# A minibinder against a Brachybacterium NUDIX domain protein

A tyrosine set in a loop is the most distinctive residue of this site on a NUDIX domain-containing protein from Brachybacterium. The site also includes a cluster of acidic side chains, a glycine-rich stretch of strand and a small hydrophobic patch. Every structure and binding outcome here was computed, not measured.

Target sequence: MVQRLPSASMVPHAEYLAGLPRKRVITSALLVEEDRRVLCVEPTYKSTWHLPGGTVEQGESPSEACLRECREELGISIGLGRLLAVGHIEPGADDPHGALAYVYEASMNPPAIDGLDLAKDEIRSAAWLGCQEMHRQLSPLALRFVRSGMEAVDRGGLVEFDRDERSTGSGRGSRRR

Starting minibinder, 63 residues: MKKNRPPTEEELQEFLAKLARAHQRMLAHLLDHDGNGASDEEALKKIEEIRQRRIERFFKSYQ

Modelled complex:
């Protein structure tokens, strides 16, 4: 004899939703100037550079977070464009859930560094970096954000990257999707 | 400029929210971009020092 399972209401709806898996969402701004230079920030607390950005907060969209982070880090209101890239950041020892990364096209006018009001205890400096400088200064993941975002700028559309090639070492490339 | 009064509840809550956001931002950039770098412990200490200095400056501005 097969008994029917209890109804879905055995767990309150809100409690069920709170127990679902989740990932952080992070957002980054890709500001591109002539000759494909990109605005990058040098943090005070680590050696590699990264894009302006941060974590999306509860009740906030990724685009809203991108605008807020640039205001907080750089002291400016950026012009926000389209979503260029979305990526998966795999779980690790320090983040068992992983993250989704959103990379937005962005602009500022004028594009002058001396017009920024940096959060100087967090950000030592900001600069328009070219390709070779970015390769030397950016963390591997930040470089992946730039490369995927620039691909979307060049081709149109949205670029999705699935894995951090450096963290897994698996032979399954996600290039050329 | 010192205000010679305690912060209002609204001022305190706004500060705490900004403090938490900055902390989370720095941690995310460190953990998501650098992975298991040899300097993670030193970086985490620097991030905590930034947080503590911000707290100190905030309350000092109300003394």
């Amino acid at each position: 004899m097969v008994q029917r399972l209890p109804s879905a209401s055995m767990v309150p709806h809100a409690e069920y939703l709170a127990g679902l898996p989740r990932k952080r969402v992070i957002t980054s701004a890709l500001l591109v100037e002539e000759d494909r230079r990109v605005l990058c920030v040098e943090p005070t607390y680590k050696s590699t550079w990264h894009l302006p950005g941060g974590t999306v907060e509860q009740g906030e969209s990724p685009s809203e977070a991108c605008l807020r982070e640039c205001r907080e880090e750089l002291g400016i209101s950026i012009g926000l464009g389209r979503l260029l890239a979305v990526g998966h950041i795999e779980p690790g020892a320090d983040d068992p859930h992983g993250a989704l990364a959103y990379v937005y096209e962005a602009s500022m006018n004028p594009p002058a560094i001396d017009g920024l009001d940096l959060a100087k205890d967090e950000i030592r400096s900001a600069a328009w970096l070219g390709c070779q400088e970015m390769h030397r200064q950016l963390s591997p993941l930040a470089l992946r954000f730039v490369r995927s975002g620039m691909e979307a700028v060049d081709r149109g559309g949205l670029v999705e990257f699935d894995r951090d090639e450096r963290s897994t070492g698996s032979g399954r490339g996600s290039r050329r999707r | 400029m010192k205000k010679n009064r305690p912060p209002t509840e609204e001022e305190l809550q706004e500060f705490l929210a900004k403090l938490a956001r900055a902390h989370q931002r720095m941690l995310a950039h460190l953990l998501d971009h650098d992975g298991n770098g040899a300097s993670d412990e030193e970086a985490l200490k620097k991030i905590e020092e930034i947080r503590q200095r911000r707290i100190e400056r905030f309350f000092k501005s109300y003394q």

At the start, binder helix 1 placed R21 and R25 against target glutamates, M26 against target Y45 and E122, and H29 against target H50 and G53. From binder helix 2, K46 and I47 also met target Y45, while R54 and R57 paired with the acidic loop carrying target D121 and E122. Each variant was made from the running best and compared with it.

## R25K

With R25K, predicted affinity held about level. Lysine kept arginine's salt bridges to target E69, E72, E73 and E122, although it no longer lay against E73, and binder H29 lost its hydrogen bond to target H50. A long, positive side chain of either kind seemed to suit this acidic cluster. The starting design remained the running best.

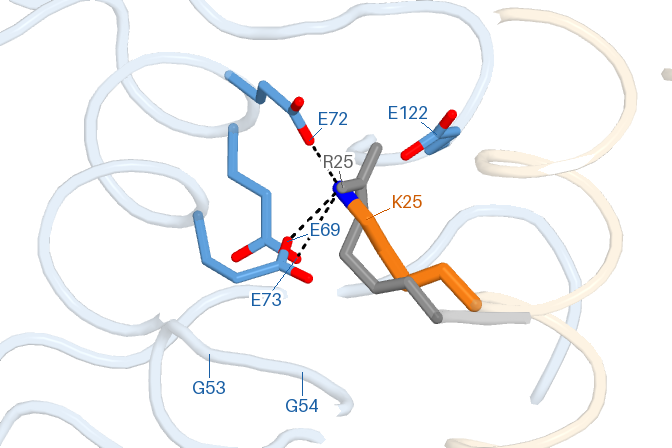
R25K, with the old side chain in gray, the new one in orange, and target residues including E69, E72, E73 and E122 in blue. In every panel, a dashed line is a polar contact in that particular model; the discussion ignores those that don't recur across predictions.

## H29L/K46I/R57Y

The prediction was that H29L/K46I/R57Y greatly weakened binding. Binder H29 had hydrogen-bonded to target H50 and the G53 backbone. Leucine, whose side chain cannot do this, rested against target Y45, K46 and H50, with a backbone hydrogen bond to K46. Binder I46 still met target Y45, but Y57 lost arginine's salt bridge to target D121. The missing polar contacts probably mattered, though no single swap could be blamed.

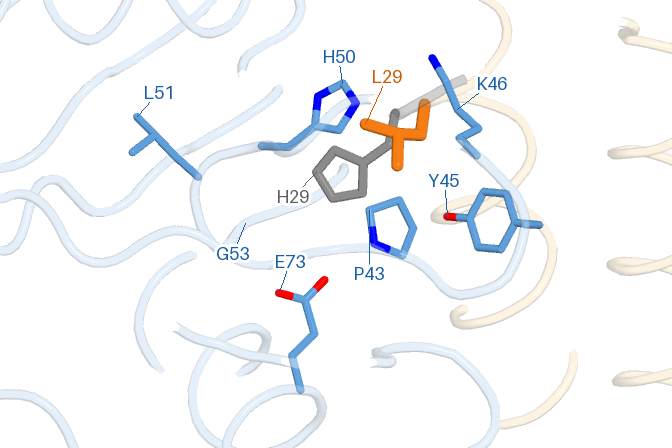
H29L among target Y45, K46, H50 and G53.

## A38K

The model said A38K strengthened the interface. Neither alanine nor lysine at this binder loop position made a lasting contact with the target, so direct contacts did not explain the gain. The binder shifted: its Q24 gained a backbone hydrogen bond to target T55, its L31 reached target I26, and its D32 lost a salt bridge to target R24. This variant became the running best.

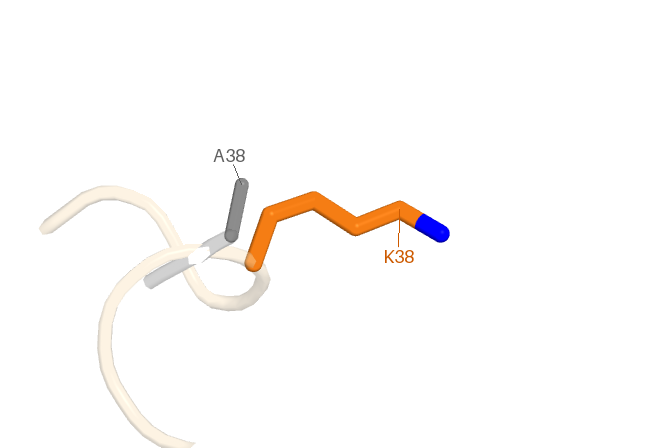
A38K, with no target residue near enough to be drawn.

## M26I

Changing to M26I made the binder's predicted hold far looser. Isoleucine in helix 1 touched target Y45 and E122 just as methionine had, but binder Q24 and L31 lost their contacts with target T55 and I26. A stiff, beta-branched side chain may have seated the helix less well than flexible methionine.

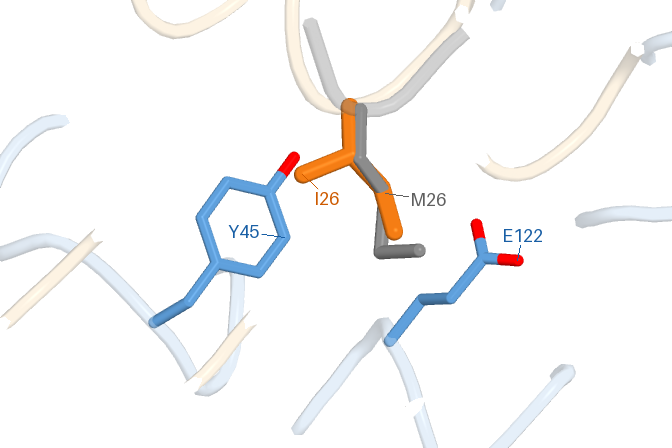
M26I beside target Y45 and E122.

## A43E

Carrying A43E, the modelled complex appeared less stable than the running best. Alanine in helix 2 had only grazed target Y45 and K46, whereas glutamate pressed against K46 without forming a salt bridge. Binder D32 gained contact with target L141, but the contacts with target T55 and I26 disappeared, which may have outweighed the additions.

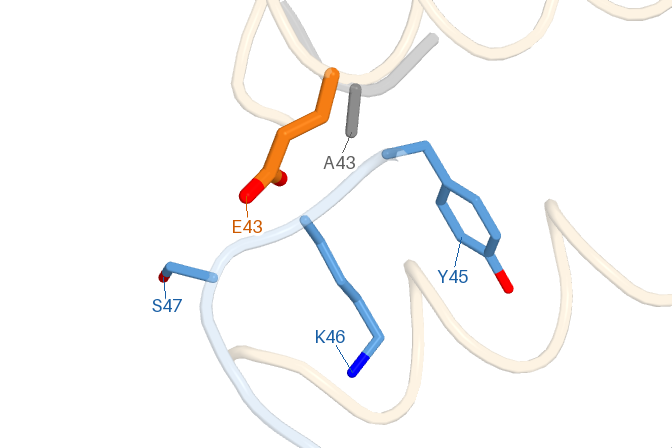
A43E near target Y45, K46 and S47.

## I50V

As a result of I50V, predicted affinity decreased. Isoleucine in helix 2 had spanned target Y45 and D121, and the shorter valine reached only D121. The contacts with target T55 and I26 also went, although binder D32 gained a hydrogen bond to target S139. The cost may have come from these wider changes as much as from the missing carbon.

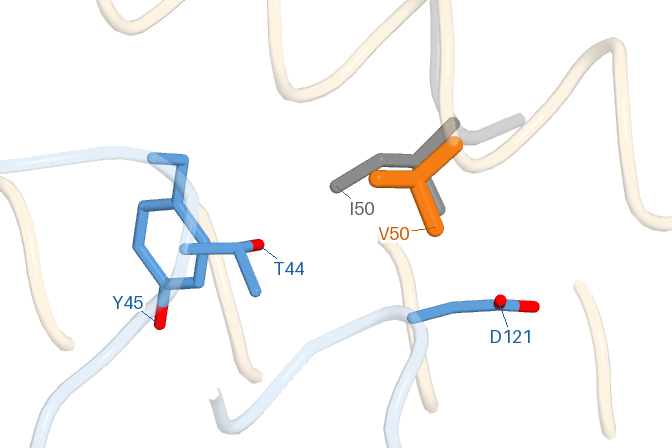
I50V near target T44, Y45 and D121.

## L31A

L31A was predicted to weaken binding. Leucine in helix 1 had nestled against target I26, I89 and D95, while alanine merely brushed D94. Binder R21 and R25 gained salt bridges to target E57 and E73, but these apparently did not repay the lost hydrophobic contact and the lost hydrogen bond to target T55.

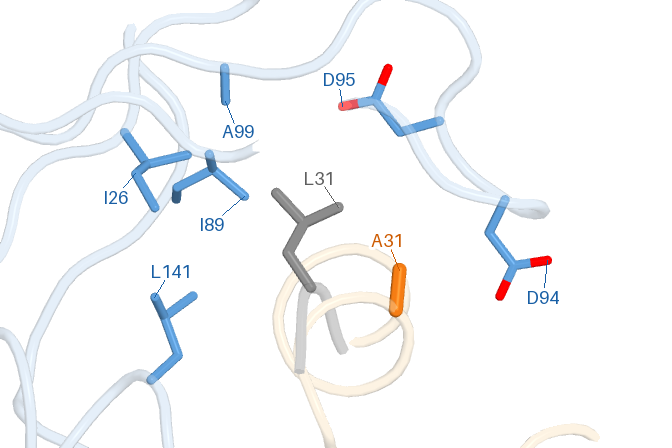
L31A among target I26, I89, D94 and D95.

## I50L/R54K/R57L

According to the model, I50L/R54K/R57L weakened the interface. In helix 2, L50 exchanged contact with target Y45 for E122, K54 kept the salt bridges to target D121 and E122, and L57 lost the bridge to D121. Removing a positive charge beside an acidic loop was a plausible cause, but the swaps were not separated.

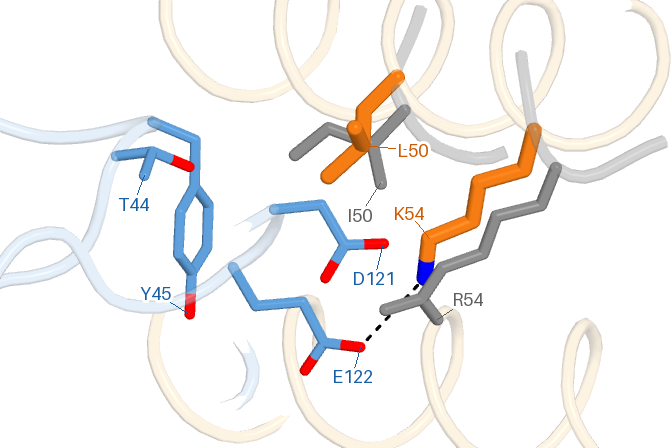
R54K and I50L near target Y45, D121 and E122.

## H29Y/H33M/G35I

The change to H29Y/H33M/G35I left the computed hold on the target much looser. Binder Y29 stayed against target H50 and G53 and bonded to the backbone of L51 and G53, but lost histidine's hydrogen bonds to H50 and E73. Binder M33 hardly reached the target, and loop residue I35 made no lasting contact. The binder also shifted away from its contacts with target T55 and I26. Either the larger ring or the loss of a flexible glycine could have contributed.

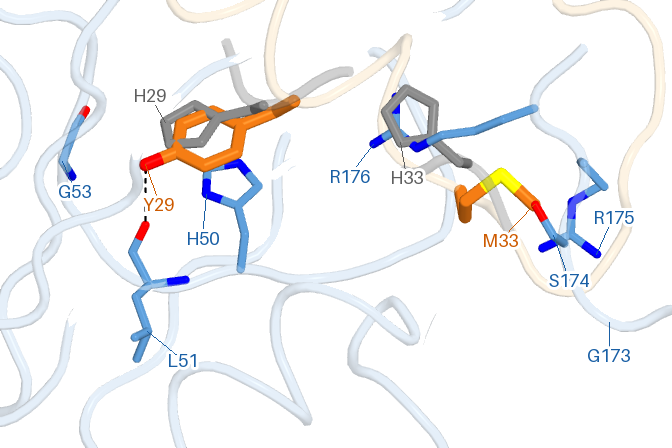
H29Y and H33M with target residues including H50, L51 and G53.

## Q24D/D32L/R54K

With Q24D/D32L/R54K, the modelled complex appeared more stable than the running best. Binder D24 kept the backbone hydrogen bond to target T55 and settled against T55 and E57, despite E57's like charge. Where binder D32 had skimmed target P140, leucine lay against hydrophobic I89, L141 and F145 and made a backbone hydrogen bond to S139. Binder K54 preserved the salt bridges to target D121 and E122. Elsewhere, binder A28 met target G54, and binder H33 bonded to target T48. No swap could be credited alone, and all were carried forward in the new running best.

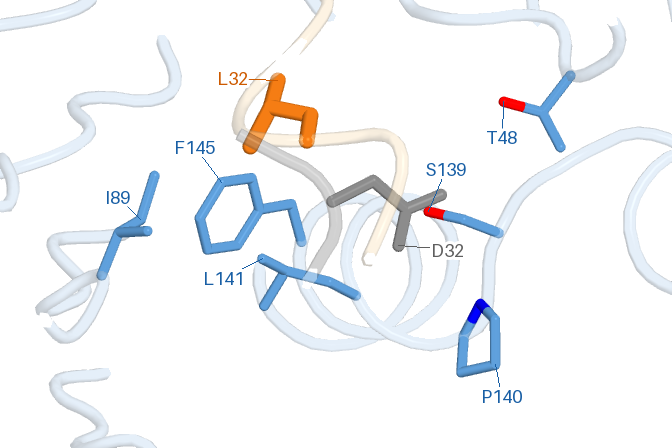
D32L among target I89, S139, L141 and F145.

## R25F

As a result of R25F, predicted affinity fell sharply. The ring touched target E69, E73, E122 and I123 but could not replace arginine's salt bridges to E69, E72 and E122. Binder D24 also lost its grip on target T55. Covering carboxylates without supplying a countercharge was probably costly.

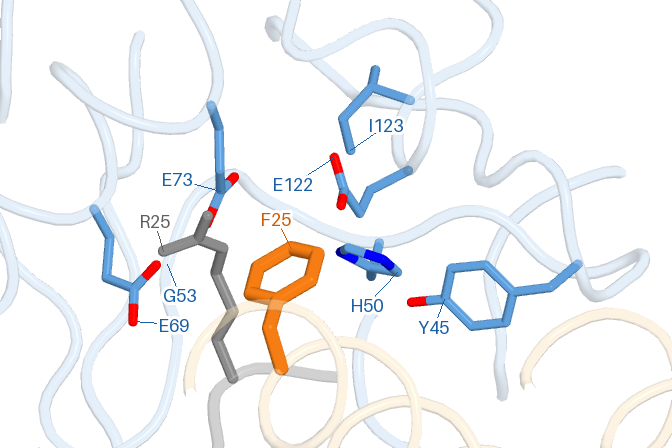
R25F among target E69, E73, E122 and I123.

## I50V on the Q24D/D32L/A38K/R54K background

Here I50V was predicted to leave binding about unchanged. Valine again lost target Y45 and kept D121, but this time no other contacts changed. The value of isoleucine thus seemed to depend on the rest of the interface. The swap was not kept.

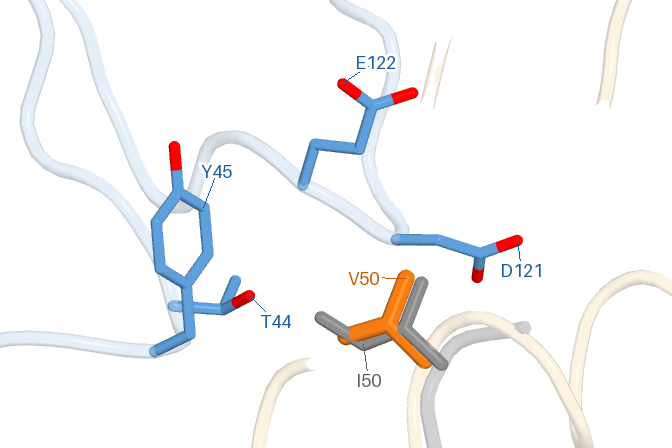
I50V near target Y45, D121 and E122.

## R25N/M26G/R53Y

The model said R25N/M26G/R53Y severely weakened the interface. Binder N25 hydrogen-bonded to target E69 and the T55 backbone but, being neutral, made no salt bridges. Binder G26 gave up nearly all of methionine's contact with target Y45 and E122, and glycine also tends to destabilize helices. Binder position 53 stayed at the fringe of target D121. The helix 1 swaps were the likelier causes.

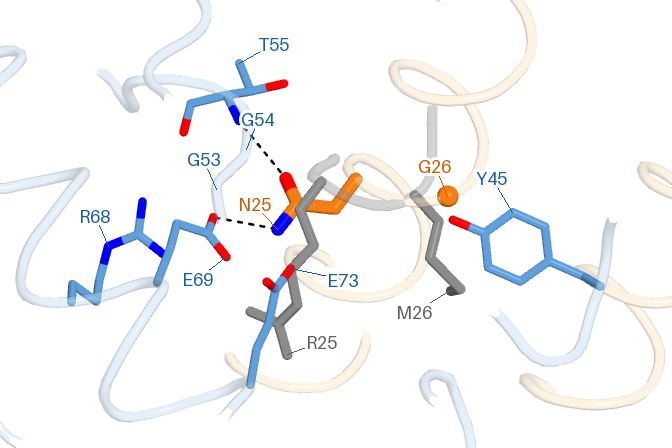
R25N and M26G near target Y45, G54, T55 and E69.

## D40F

After the change to D40F, the predicted hold was neither clearly tighter nor looser. Aspartate in helix 2 had sat near the like charge of target D94, and phenylalanine leaned on that residue instead. Any relief may have been offset as binder A28 and H33 lost their contacts with target G54 and T48.

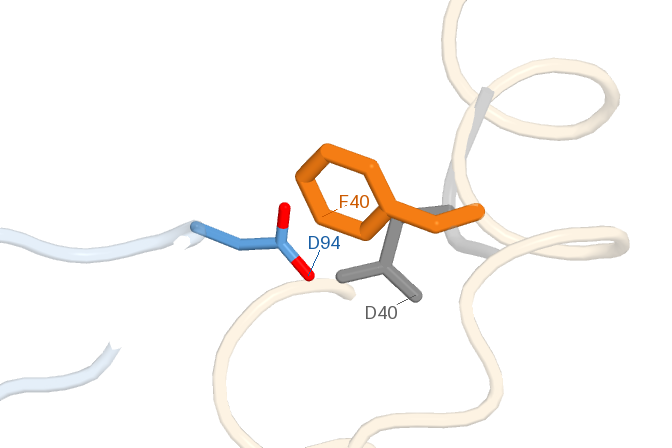
D40F beside target D94.

## D40Q

Carrying D40Q, the modelled complex appeared about as stable as the running best. Glutamine removed the like charge and only grazed target D94, while binder L31 lost contact with target D95. Together with D40F, this suggested that repulsion here mattered little. Neither swap was kept.

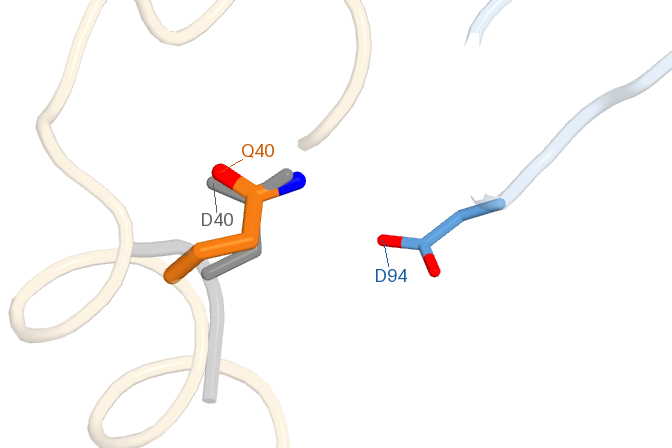
D40Q beside target D94.

## H29S/I47M/I50R

With H29S/I47M/I50R, predicted affinity dropped steeply. The binder could not be placed reliably, so its new contacts were unknown. The swaps replaced binder H29, which had bonded to target H50, E73 and G53, along with the helix 2 isoleucines that rested on target Y45. Disturbing both regions at once may have been too much.

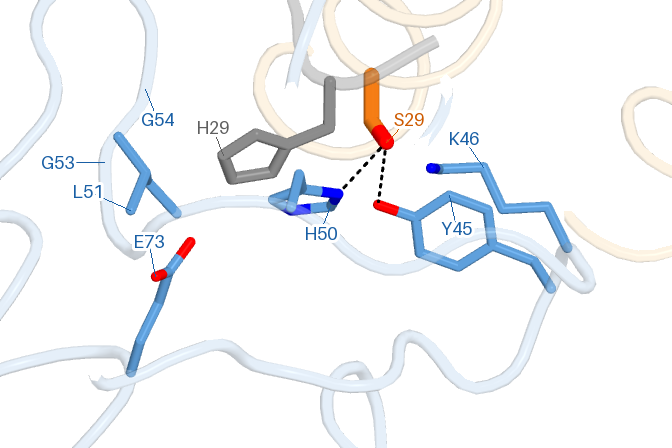
H29S with target residues including H50, G53 and E73.

## H33D/D34E/A43E

H33D/D34E/A43E was predicted to leave binding much as it was. Binder D33 kept a hydrogen bond to target T48, added one to S139 and formed a salt bridge with target K46, which binder E43 also touched. However, binder loop residue 34 left target P140, and binder L32 left target L141. Gains and losses may have cancelled, and the running best stood.

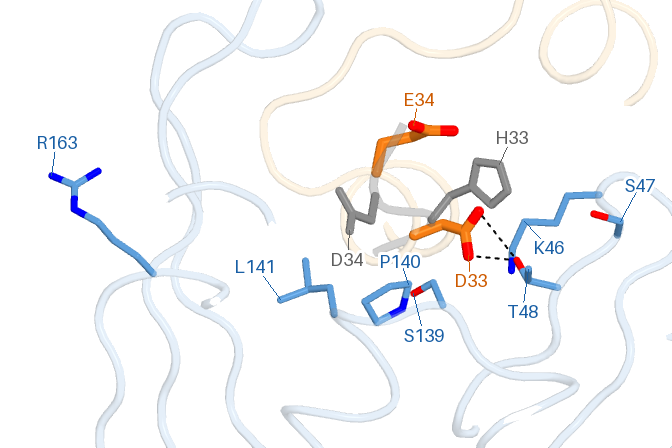
H33D and D34E near target K46, T48, S139 and P140.

## L31Y

In the model, L31Y weakened the interface. Tyrosine touched target D95 as leucine had, but binder D24 no longer lay against target T55 and E57. Binder L32 reached target I26 while losing its backbone hydrogen bond to S139. The bulkier ring may have nudged helix 1 out of place.

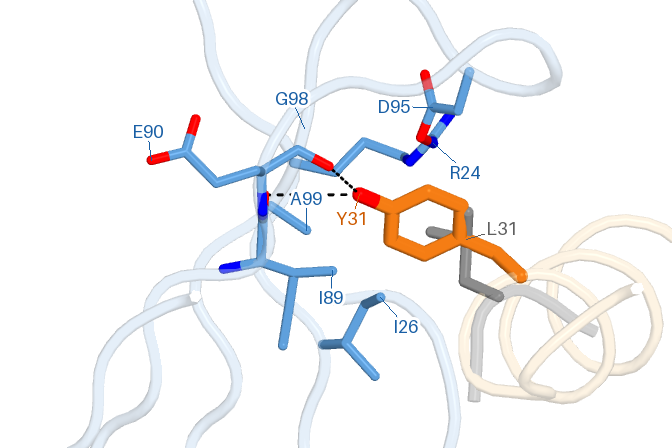
L31Y among target I26, I89 and D95.

## L32D

Changing back to aspartate with L32D left the predicted hold about the same. The side chain gave up leucine's fit against target I89, L141 and F145, and binder H33 lost target T48, while binder L31 regained target I26. The contacts did not readily explain such tolerance. The reversal suggested that the earlier gain from Q24D/D32L/R54K did not require leucine. The running best stayed as it was.

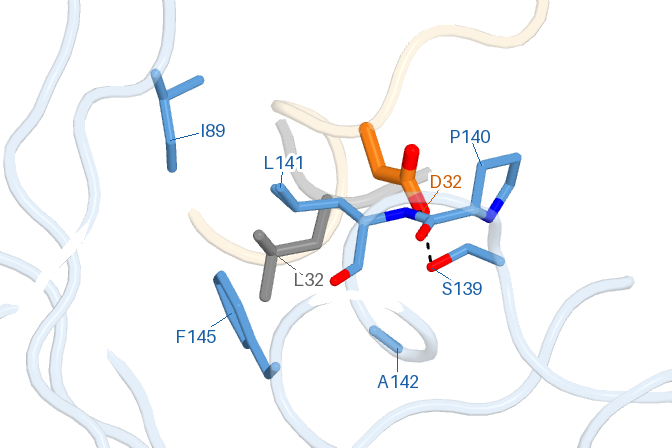
L32D near target I89, S139, P140, L141 and F145.

## Q24D/D32L/A38K/R54K

The overall best combined A38K with Q24D/D32L/R54K. It was predicted to bind far better than the starting design, and its interface was modelled with confidence.

Final sequence: MKKNRPPTEEELQEFLAKLARAHDRMLAHLLLHDGNGKSDEEALKKIEEIRQRKIERFFKSYQ

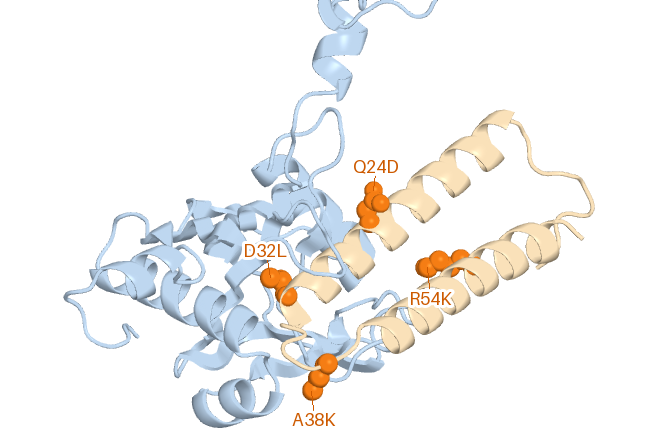
The whole final complex, with the target in pale blue, the binder in pale orange and the side chains changed by Q24D/D32L/A38K/R54K as orange spheres.

## What this target wants from a binder

The predictions favored a long, positive side chain at binder position 25, either arginine or lysine, facing the target glutamates around E69 and E122. They favored methionine over isoleucine at binder position 26, against target Y45, and leucine over alanine or tyrosine at binder position 31. Hydrogen-bonding histidine at binder position 29 also looked important, as did the charge of binder R57 beside target D121, though both were only changed alongside other residues.

The best predicted design kept hydrophobic binder residues 47 and 50 against target Y45 and a positive binder residue 54 against the acidic loop. Lysine at binder position 38 helped without steady contact, and binder D24 arrived as part of a favorable combination. In that background, binder positions 32, 33, 34 and 40 tolerated the swaps tried, while the effects at 43 and 50 varied with context.

The predictions argued against putting neutral side chains into the glutamate cluster, stripping contacts from the middle of helix 1, and accepting a new local contact at the cost of that helix's fit along the target.